# Editing a minibinder against a GntR-type protein

A phenylalanine on one of the target's helices, surrounded by the starting binder's non-polar side chains, was the landmark of this site. The target was an HTH gntR-type domain-containing protein from Enterocloster, possibly just one domain of it, and the binder was an 83-residue miniprotein. All structures and binding effects described here came from computation, not experiment.

Target sequence: MNENVVESIYNKMVESITNGQWAAGSKIPTENELAKTYQVSRSSVRQAISRLKALGLLESRQGSGTVIKKSGISATLSDIIPTIMFEIEDNLQIFEFHKGIQIECAKLACLRYTDEQMEQLMFHSRKMNEYYSDDNRNRAIFHDLECHKTICEMSGNLMFVRATEIIYQRLEQCFFQICATFDYKESIVFHERLIAALKDRNPIFSSSVMEAHQWDTYQKFLNISKNSHRSP

Starting binder: SNKIVQLFDLLAFLVQMRAKGKLSKKTTLKALKKVITQGKQNGLEKGAERLQKIADAVEADKLSQDNVDEMDQISDDVDKELQ

Folding the sequences together gives this model.
């Protein structure tokens, strides 16, 4: 309930910035004025302002109030990802969202990747293999996750990249635990098959390879939850 | 405008996720309504009107494969309009 009020205010403020009611570089109304205008608590207004500051849309200047940064308009177009992630509170739903993103990114990457991005993917794949051979699982897992992030970059859509970054920040430990349950040979086979599919420029094959991998990842997540007897 | 095309591509993905039951109705509608507003403000009113029909289908729990296919077409059409 409180989250819905803050989200509503946030969206109204974003609209005022986007439609020019509040010009870039100008001061926004005070917290008291906004609380009155939106018929909400000052605390809710403060939370919405704090969120806009964190996204780089607003800045506070002591004695001068809160002003709209000139770079803020492009941020309003890219705020949809935090909005979606704010609504997804359940870790299982976040995992399902991540699975869908990875499958879509594999399809788009197949159509859009550059030679430089392919070199980056192959670099992380090689480092992953080297660290698994050295029994350095933590560094191997880091590069495994970087492969997945690189696939999102290869999609050419920065919103999928931003979504993946947020997901990894929220579920970093879960992803490390899941990756630690993979036989490293399974990870090697997956990355080899995906790279081959990408080079073949076959979007159906690329997304199918990723889908099979993500189904396995989802099952491992479920097994971790079941074995811990978790109900949280 | 490149960010607008990326928003419509993201929407196509979200509508697919909703059709599979992997994204809530509430979250899907929030995303659609936000992009409809941005589309109108950036001169893409026909695209926004087409999106509204998809949002109506989501709200009514009547999202179909035809709606999913239409979402992909909207994304392609927006890309062409901005070139």
């Amino acid at each position: 309930m409180n989250e819905n009020v803050v989200e509503s205010i946030y969206n109204k403020m974003v609209e005022s910035i986007t439609n020019g009611q509040w010009a870039a570089g100008s001061k926004i109304p005070t917290e008291n004025e906004l609380a009155k205008t939106y018929q909400v608590s000052r605390s809710s207004v403060r939370q919405a302002i704090s969120r806009l500051k964190a996204l780089g849309l607003l800045e506070s200047r002591q004695g001068s109030g809160t002003v709209i940064k000139k770079s803020g308009i492009s941020a309003t177009l890219s705020d949809i990802i935090p909005t979606i992630m704010f609504e997804i509170e359940d870790n299982l739903q976040i995992f399902e969202f991540h699975k869908g993103i990875q499958i879509e990114c594999a399809k788009l990457a197949c159509l859009r990747y550059t030679d430089e991005q392919m070199e980056q993917l192959m670099f992380h794949s090689r480092k992953m293999n080297e660290y698994y051979s050295d029994d350095n699982r933590n560094r191997a897992i880091f590069h495994d996750l970087e492969c997945h992030k690189t696939i999102c970059e290869m999609s050419g859509n920065l919103m999928f990249v931003r979504a993946t970054e947020i997901i990894y920040q929220r579920l970093e430990q879960c992803f490390f635990q899941i990756c630690a349950t993979f036989d490293y040979k399974e990870s090697i086979v997956f990355h080899e098959r995906l790279i081959a599919a990408l080079k073949d420029r076959n979007p159906i094959f690329s997304s199918s390879v990723m889908e099979a991998h993500q189904w396995d990842t989802y099952q491992k997540f479920l097994n971790i939850s079941k074995n811990s007897h978790r109900s949280p | 405008s490149n960010k607008i095309v990326q928003l419509f591509d993201l929407l196509a993905f979200l509508v697919q996720m909703r059709a599979k039951g992997k994204l809530s109705k509430k979250t899907t509608l929030k995303a659609l309504k936000k992009v409809i507003t941005q589309g109108k403000q950036n001169g893409l009113e026909k695209g926004a009107e087409r999106l509204q029909k998809i949002a109506d289908a989501v709200e009514a729990d009547k999202l179909s494969q035809d709606n999913v296919d239409e979402m992909d077409q909207i994304s392609d059409d927006v890309d062409k309009e901005l070139q």

The binder met the target through its first two helices and the loop between them. The landmark, target Phe97, touched binder Phe13, Leu14 and Leu23, while binder lysines paired with acidic target residues nearby. Every edit below was made in the binder, on the best design at that point, called the incumbent.

## Variant 1: p.Leu7Phe, p.Phe13Tyr

These helix 1 edits gave a poorer predicted binder. Leu7 had rested against target Leu77 and Met159, and Phe13 against target Phe97, Gly100, Ile101 and Phe160. The variant could not be placed reliably. Extra bulk at position 7 or a hydroxyl in non-polar surroundings at 13 might have been responsible, and the starting design remained the incumbent.

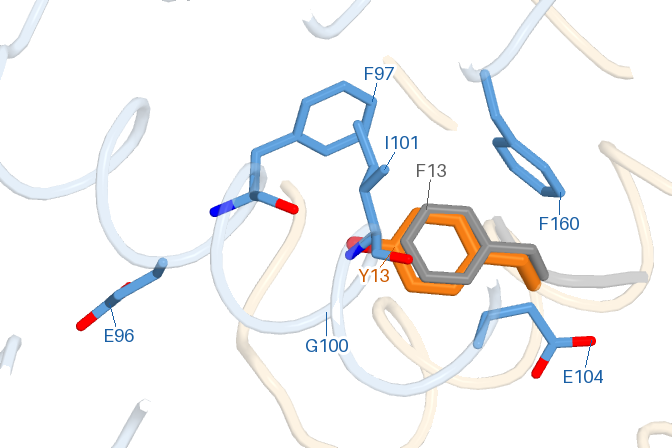
The p.Phe13Tyr edit laid onto the earlier pose near target Phe97, Ile101 and Phe160, with the old side chain gray, the new one orange and target residues blue. Only one of the repeated predictions is pictured each time, with dashes for its possible hydrogen bonds; the text goes by what most predictions agree on, which may be fewer bonds.

## Variant 2: p.Leu10Phe

Predicted binding was greatly improved by this single helix 1 edit. The ring kept leucine's contacts with target Ile81 and Met159 and also reached Phe160, suggesting that it filled a hydrophobic recess more completely. Elsewhere, binder Ile4 gained contact with target Ile73, and binder Met17 with target Gly100, although binder Lys34 lost its salt bridge to target Asp79. This variant became the incumbent.

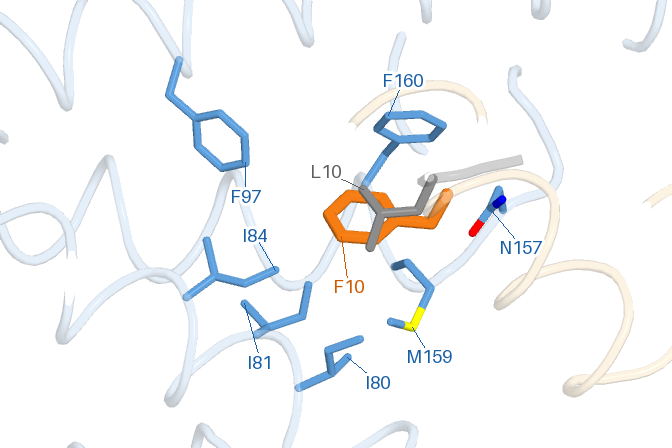
The p.Leu10Phe edit among target Ile81, Met159 and Phe160.

## Variant 3: p.Leu7Phe, p.Thr27Asn, p.Ala31Pro

The result was a much poorer predicted binder, and it was dropped. Leu7 had touched target Leu77 and Ile80. On helix 2, Thr27 and Ala31 had both leaned on target Ile84, with Thr27 also meeting Glu87. No dependable arrangement emerged afterwards. Proline lacks the backbone hydrogen that helices rely on, making it a plausible but unproven culprit.

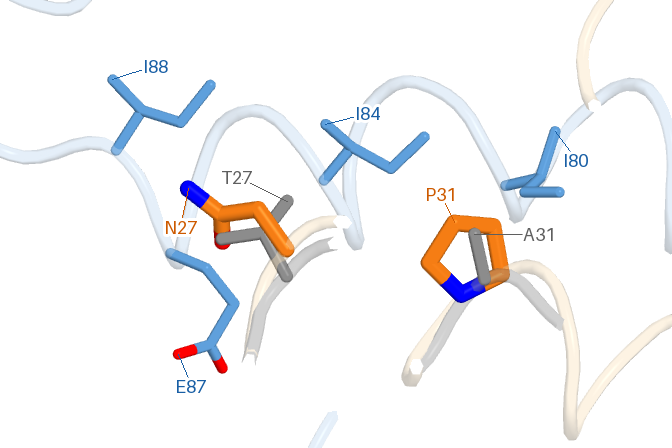
The p.Thr27Asn and p.Ala31Pro edits laid onto the earlier pose beside target Ile84 and Glu87.

## Variant 4: p.Phe13Ile, p.Lys26Asn, p.Lys30Thr

Predicted binding was sharply reduced, leaving the incumbent in place. Phe13 had covered target Phe97, Gly100, Ile101, Glu104 and Phe160, while both helix 2 lysines had formed salt bridges with target Glu87. The variant's position was uncertain. It had given up a broad ring and the charges facing Glu87, and either loss could have mattered.

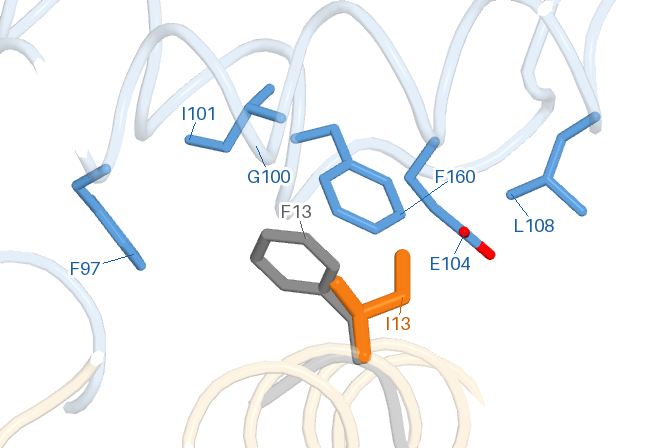
The p.Phe13Ile edit laid onto the earlier pose near target Phe97, Ile101 and Phe160.

## Variant 5: p.Met17Ile, p.Lys26Arg

This pair made a far poorer predicted binder and was discarded. On helix 1, Met17 had reached target Phe97 and Gly100, but the shorter, branched isoleucine reached only Phe97. Arg26 preserved the salt bridge to target Glu87. Binder Ala31 lost target Ile84, while binder Lys34 regained target Asp79. Such modest changes did not readily explain so large a decline.

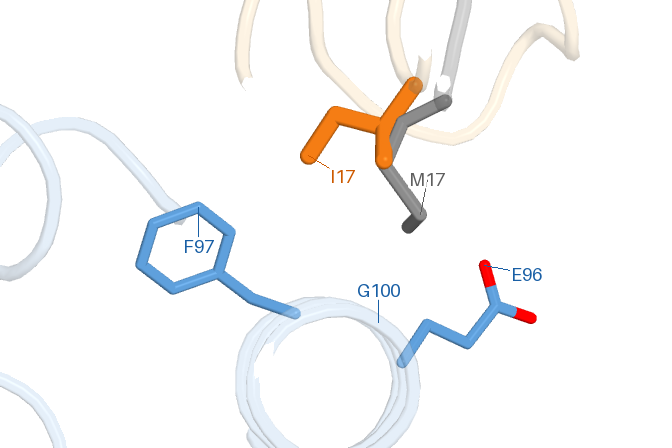
The p.Met17Ile edit beside target Glu96, Phe97 and Gly100.

## Variant 6: p.Phe13Pro, p.Lys34Arg

With these edits, predicted binding was heavily reduced, and neither was kept. Phe13's ring had spanned the patch around target Phe97, and Lys34 on helix 2 had lain against target Ile80. The modelling did not settle on a complex. Proline probably both uncovered the patch and distorted helix 1, although the arginine's effect was not separated.

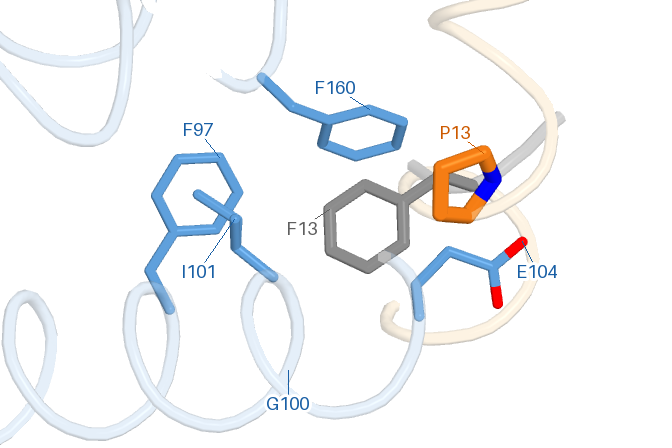
The p.Phe13Pro edit laid onto the earlier pose near target Phe97, Gly100 and Phe160.

## Variant 7: p.Phe10Tyr, p.Lys22Asp

The variant was a much poorer predicted binder than the incumbent, which stayed. Phe10 had nestled among target Ile81, Met159 and Phe160, whereas Lys22 in the loop had only grazed target Glu96. No trustworthy placement was found. Burying a hydroxyl could have been costly, as could bringing aspartate near a glutamate.

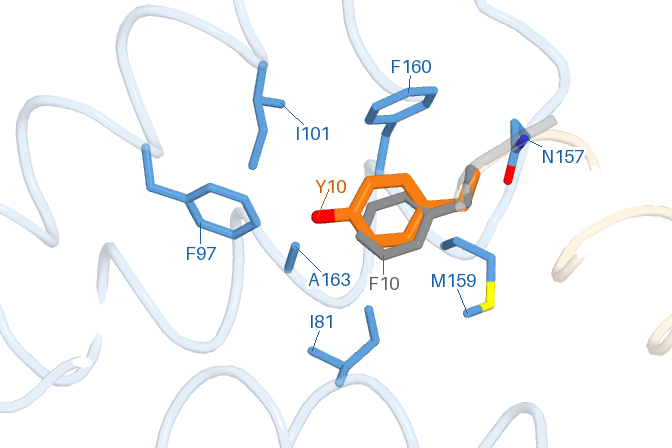
The p.Phe10Tyr edit laid onto the earlier pose among target Ile81, Met159 and Phe160.

## Variant 8: p.Leu7Phe, p.Phe10Met, p.Ala31Ser

Predicted binding was reduced, so these edits were set aside. The binder adopted a different pose: all three positions left the surface around target Leu77, Ile81 and Ile84 and met target Phe205. Met10 also touched target Arg193 and Val209, and Ser31 hydrogen-bonded to target Ser208. The move suggested a weakened fit at the original site, without identifying the edit responsible.

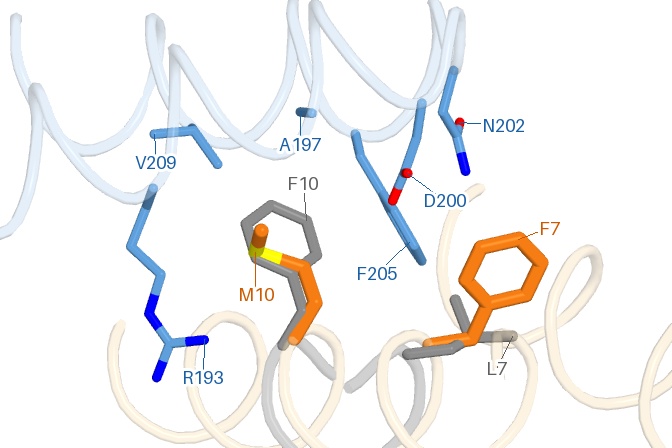
The p.Phe10Met and p.Leu7Phe edits near target Arg193, Phe205 and Val209, with the old binder laid onto the new pose.

## Variant 9: p.Gln6Val, p.Phe13Ile

A far poorer predicted binder resulted, and the incumbent stood. Gln6 on helix 1 had lain against target Asn157, with hydrogen bonds involving the backbone there and at Leu158. Valine's side chain cannot form hydrogen bonds, and isoleucine lacks the flat face that Phe13 presented to the target. Either might explain why the variant had no credible position.

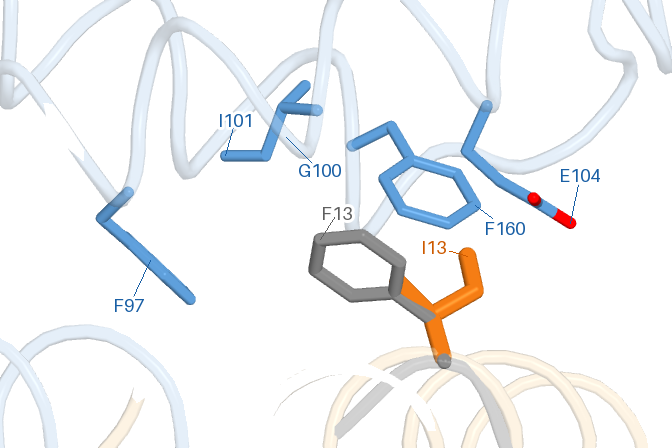
The p.Phe13Ile edit laid onto the earlier pose beside target Phe97, Glu104 and Phe160.

## Variant 10: p.Gln6Phe, p.Phe13Tyr

Predicted binding was strongly reduced, and this pair was dropped. The binder's location was left unresolved. Phenylalanine removed the amide that had faced target Asn157 and Leu158, while tyrosine added a polar tip near target Phe97 and Phe160. Tyr13 had now appeared in two poorer variants, but never alone.

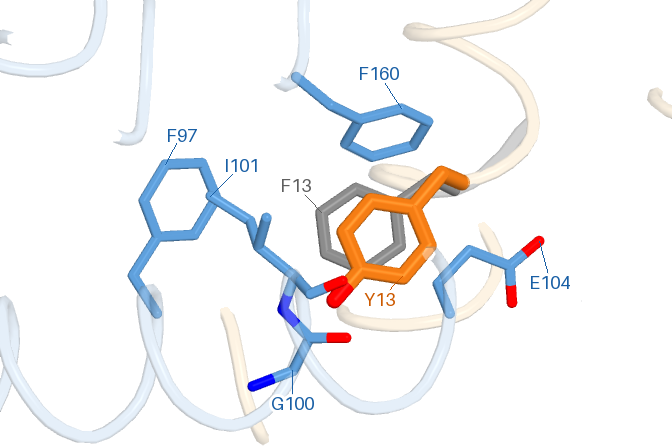
The p.Phe13Tyr edit laid onto the earlier pose near target Phe97, Ile101 and Phe160.

## Variant 11: p.Phe10Ile, p.Thr27Ile, p.Gln38Ile

These isoleucines produced a much poorer predicted binder and were not retained. They replaced the ring against target Phe160, the threonine beside target Ile84 and Glu87, and a helix 2 glutamine that had hydrogen-bonded to target Thr76. No convincing complex was obtained. Hydrophobic character alone seemed an inadequate substitute for shape and polar pairing.

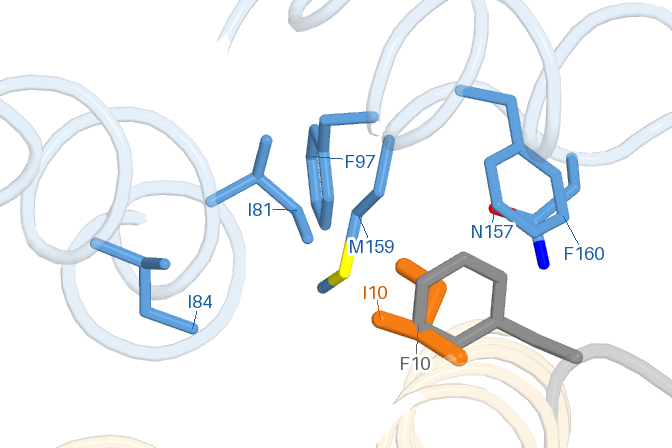
The p.Phe10Ile edit near target Ile81, Met159 and Phe160.

## Variant 12: p.Ile4Leu, p.Met17Glu

Predicted binding was greatly reduced, and the incumbent was unchanged. Ile4, early in helix 1, had touched target Ile73, and Met17 had lain over target Phe97 and Gly100. The variant could not be positioned with assurance. Leucine was the milder substitution, so suspicion fell on placing a carboxylate against a non-polar surface beside target Glu96.

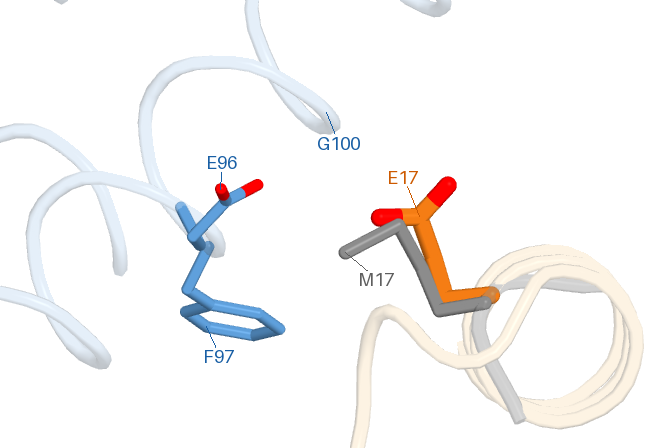
The p.Met17Glu edit laid onto the earlier pose by target Glu96, Phe97 and Gly100.

## Variant 13: p.Leu7Arg

On its own, this edit gave a far poorer predicted binder and was rejected. Leu7 had sat against target Leu77 and Ile80, and with arginine there was no reliable binding arrangement. A long, charged side chain probably suited those hydrocarbon neighbours badly, since moving its charge out of water would be costly.

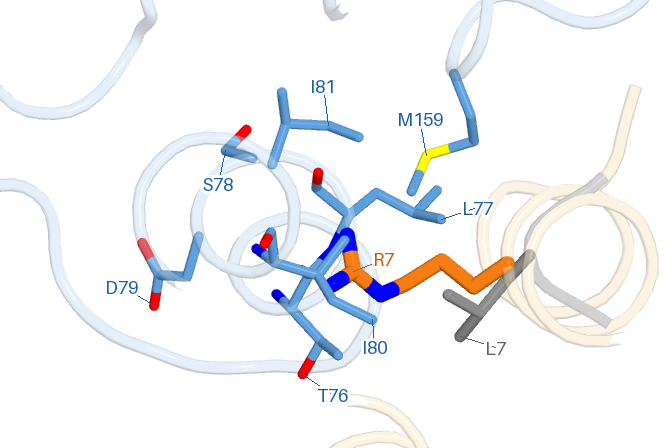
The p.Leu7Arg edit laid onto the earlier pose near target Leu77 and Ile80.

## Variant 14: p.Lys3Glu, p.Ile4Ala

Predicted binding was improved by this pair at the start of helix 1. Glu3 kept lysine's contact with target Leu77 and added a hydrogen bond to Ser74, while the smaller Ala4 still touched target Ile73. Binder Lys34 recovered its salt bridge with target Asp79. The hydrogen bond may have helped, as may glutamate's general stabilization of helix N-termini, but neither edit was tested separately. Both passed into the new incumbent.

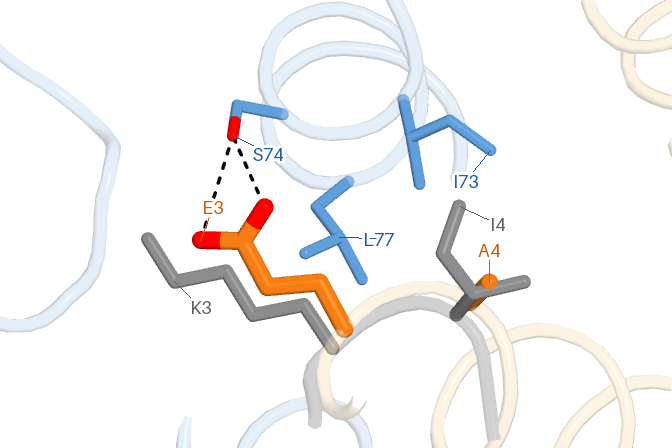
The p.Lys3Glu and p.Ile4Ala edits beside target Ile73, Ser74 and Leu77.

## Variant 15: p.Phe13Trp, p.Lys26Thr

This combination was a poorer predicted binder and was not adopted. Trp13 kept all of phenylalanine's partners, but Thr26 lost the salt bridge to target Glu87 and made no lasting contact. The binder shifted: its Leu14 and Met17 left target Phe97, its Ala4 left target Ile73, and its Lys34 met target Thr83. The larger ring may have displaced its neighbours, or the missing charge may have loosened helix 2.

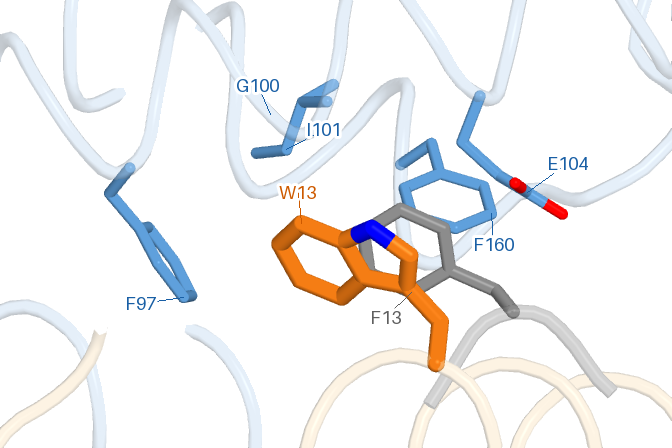
The p.Phe13Trp edit against target Phe97, Gly100, Ile101, Glu104 and Phe160.

## Variant 16: p.Gln16Met, p.Thr37Val, p.Gln41Ala

Together these made a better predicted binder, which became the incumbent. None of the original residues had held a steady target contact. On helix 2, Val37 now met target Ile17, Thr18 and Leu57, and Ala41 met target Lys70; on helix 1, Met16 merely brushed target Glu104. Binder Lys22, Lys30 and Lys33 gained contacts with target Glu96, Leu55 and Val14, respectively, while binder Ala4 and Leu7 lost target Ile73 and Leu77. Exchanging threonine's hydroxyl for a methyl plausibly suited the newly engaged non-polar patch, though the credit belonged to the set.

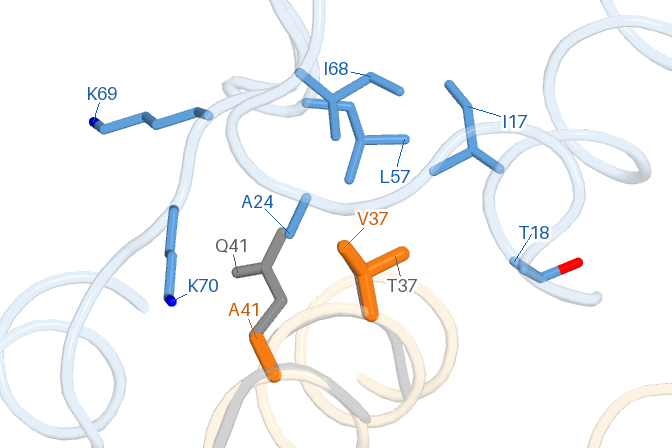
The p.Thr37Val and p.Gln41Ala edits near target Ile17, Thr18, Leu57 and Lys70, with the old binder laid onto the new pose.

## Variant 17: p.Leu7Pro

Predicted binding was sharply reduced, and the edit was discarded. Leu7 had by now been touching target Thr76; in a shifted pose, Pro7 met target Ile73, Ser74, Leu77 and Met159. New hydrogen bonds joined binder Gln6 to the backbone of target Gly156, and binder Thr27 to target Glu87. However, binder Glu3, Phe13 and Met17 lost target Leu77, Glu104 and Gly100, respectively. Proline may have distorted helix 1, gaining local contacts at the expense of overall fit.

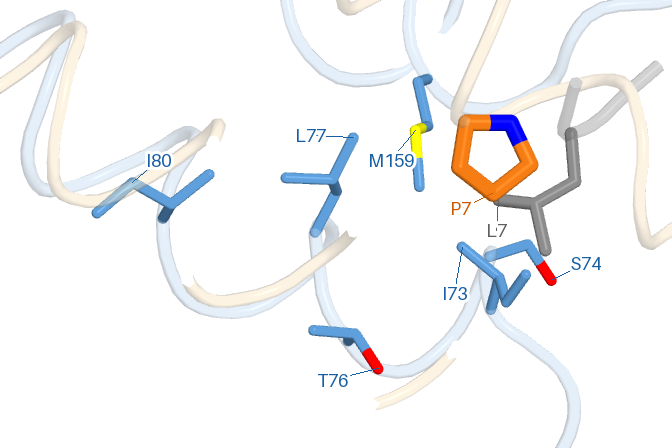
The p.Leu7Pro edit among target Ile73, Ser74, Thr76, Leu77 and Met159.

## The final design and what the target wanted

Variant 16 was the best overall, a far better predicted binder than the start, with a confidently modelled interface. It carried p.Lys3Glu, p.Ile4Ala, p.Leu10Phe, p.Gln16Met, p.Thr37Val and p.Gln41Ala.

Final binder: SNEAVQLFDFLAFLVMMRAKGKLSKKTTLKALKKVIVQGKANGLEKGAERLQKIADAVEADKLSQDNVDEMDQISDDVDKELQ

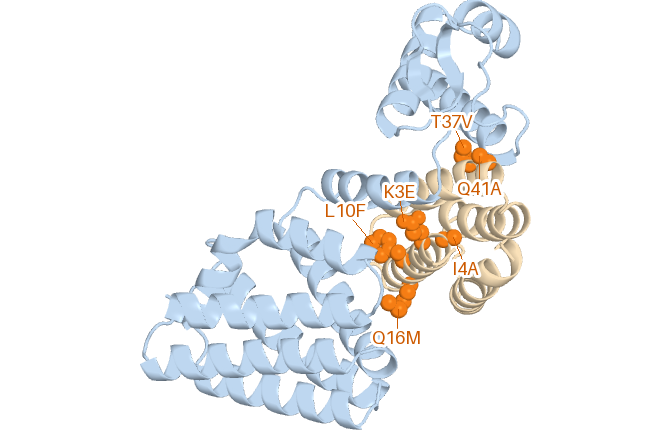
The whole final complex, with the target pale blue, the binder pale orange and side chains differing from the start as orange spheres.

The predictions favored a non-polar face on binder helix 1. Phenylalanine at position 10, against target Ile81, Ile84, Met159 and Phe160, was the only gain traced to a single edit. Phe13, Leu14 and Met17, with Leu23 in the loop, covered target Phe97. Every variant replacing Phe10, Phe13 or Met17 fared worse, although each carried other edits too.

Around that core, the favored design used polar side chains: Glu3 facing target Ser74, Gln6 facing target Asn157 and Leu158, and Gln38 hydrogen-bonding to the backbone of target Lys69 and Ser71. Binder Lys22 paired with target Glu96, Lys26 and Lys30 with target Glu87, and Lys34 with target Asp79. Compact, non-polar Val37 and Ala41 extended helix 2's contact to target Ile17, Leu57 and Lys70.

The predictions argued most directly against arginine or proline at binder position 7, where leucine was preferred. More tentatively, they disfavored prolines elsewhere in the contacting helices, hydroxyls or charges in the hydrophobic core, and removal of the lysines facing target Glu87.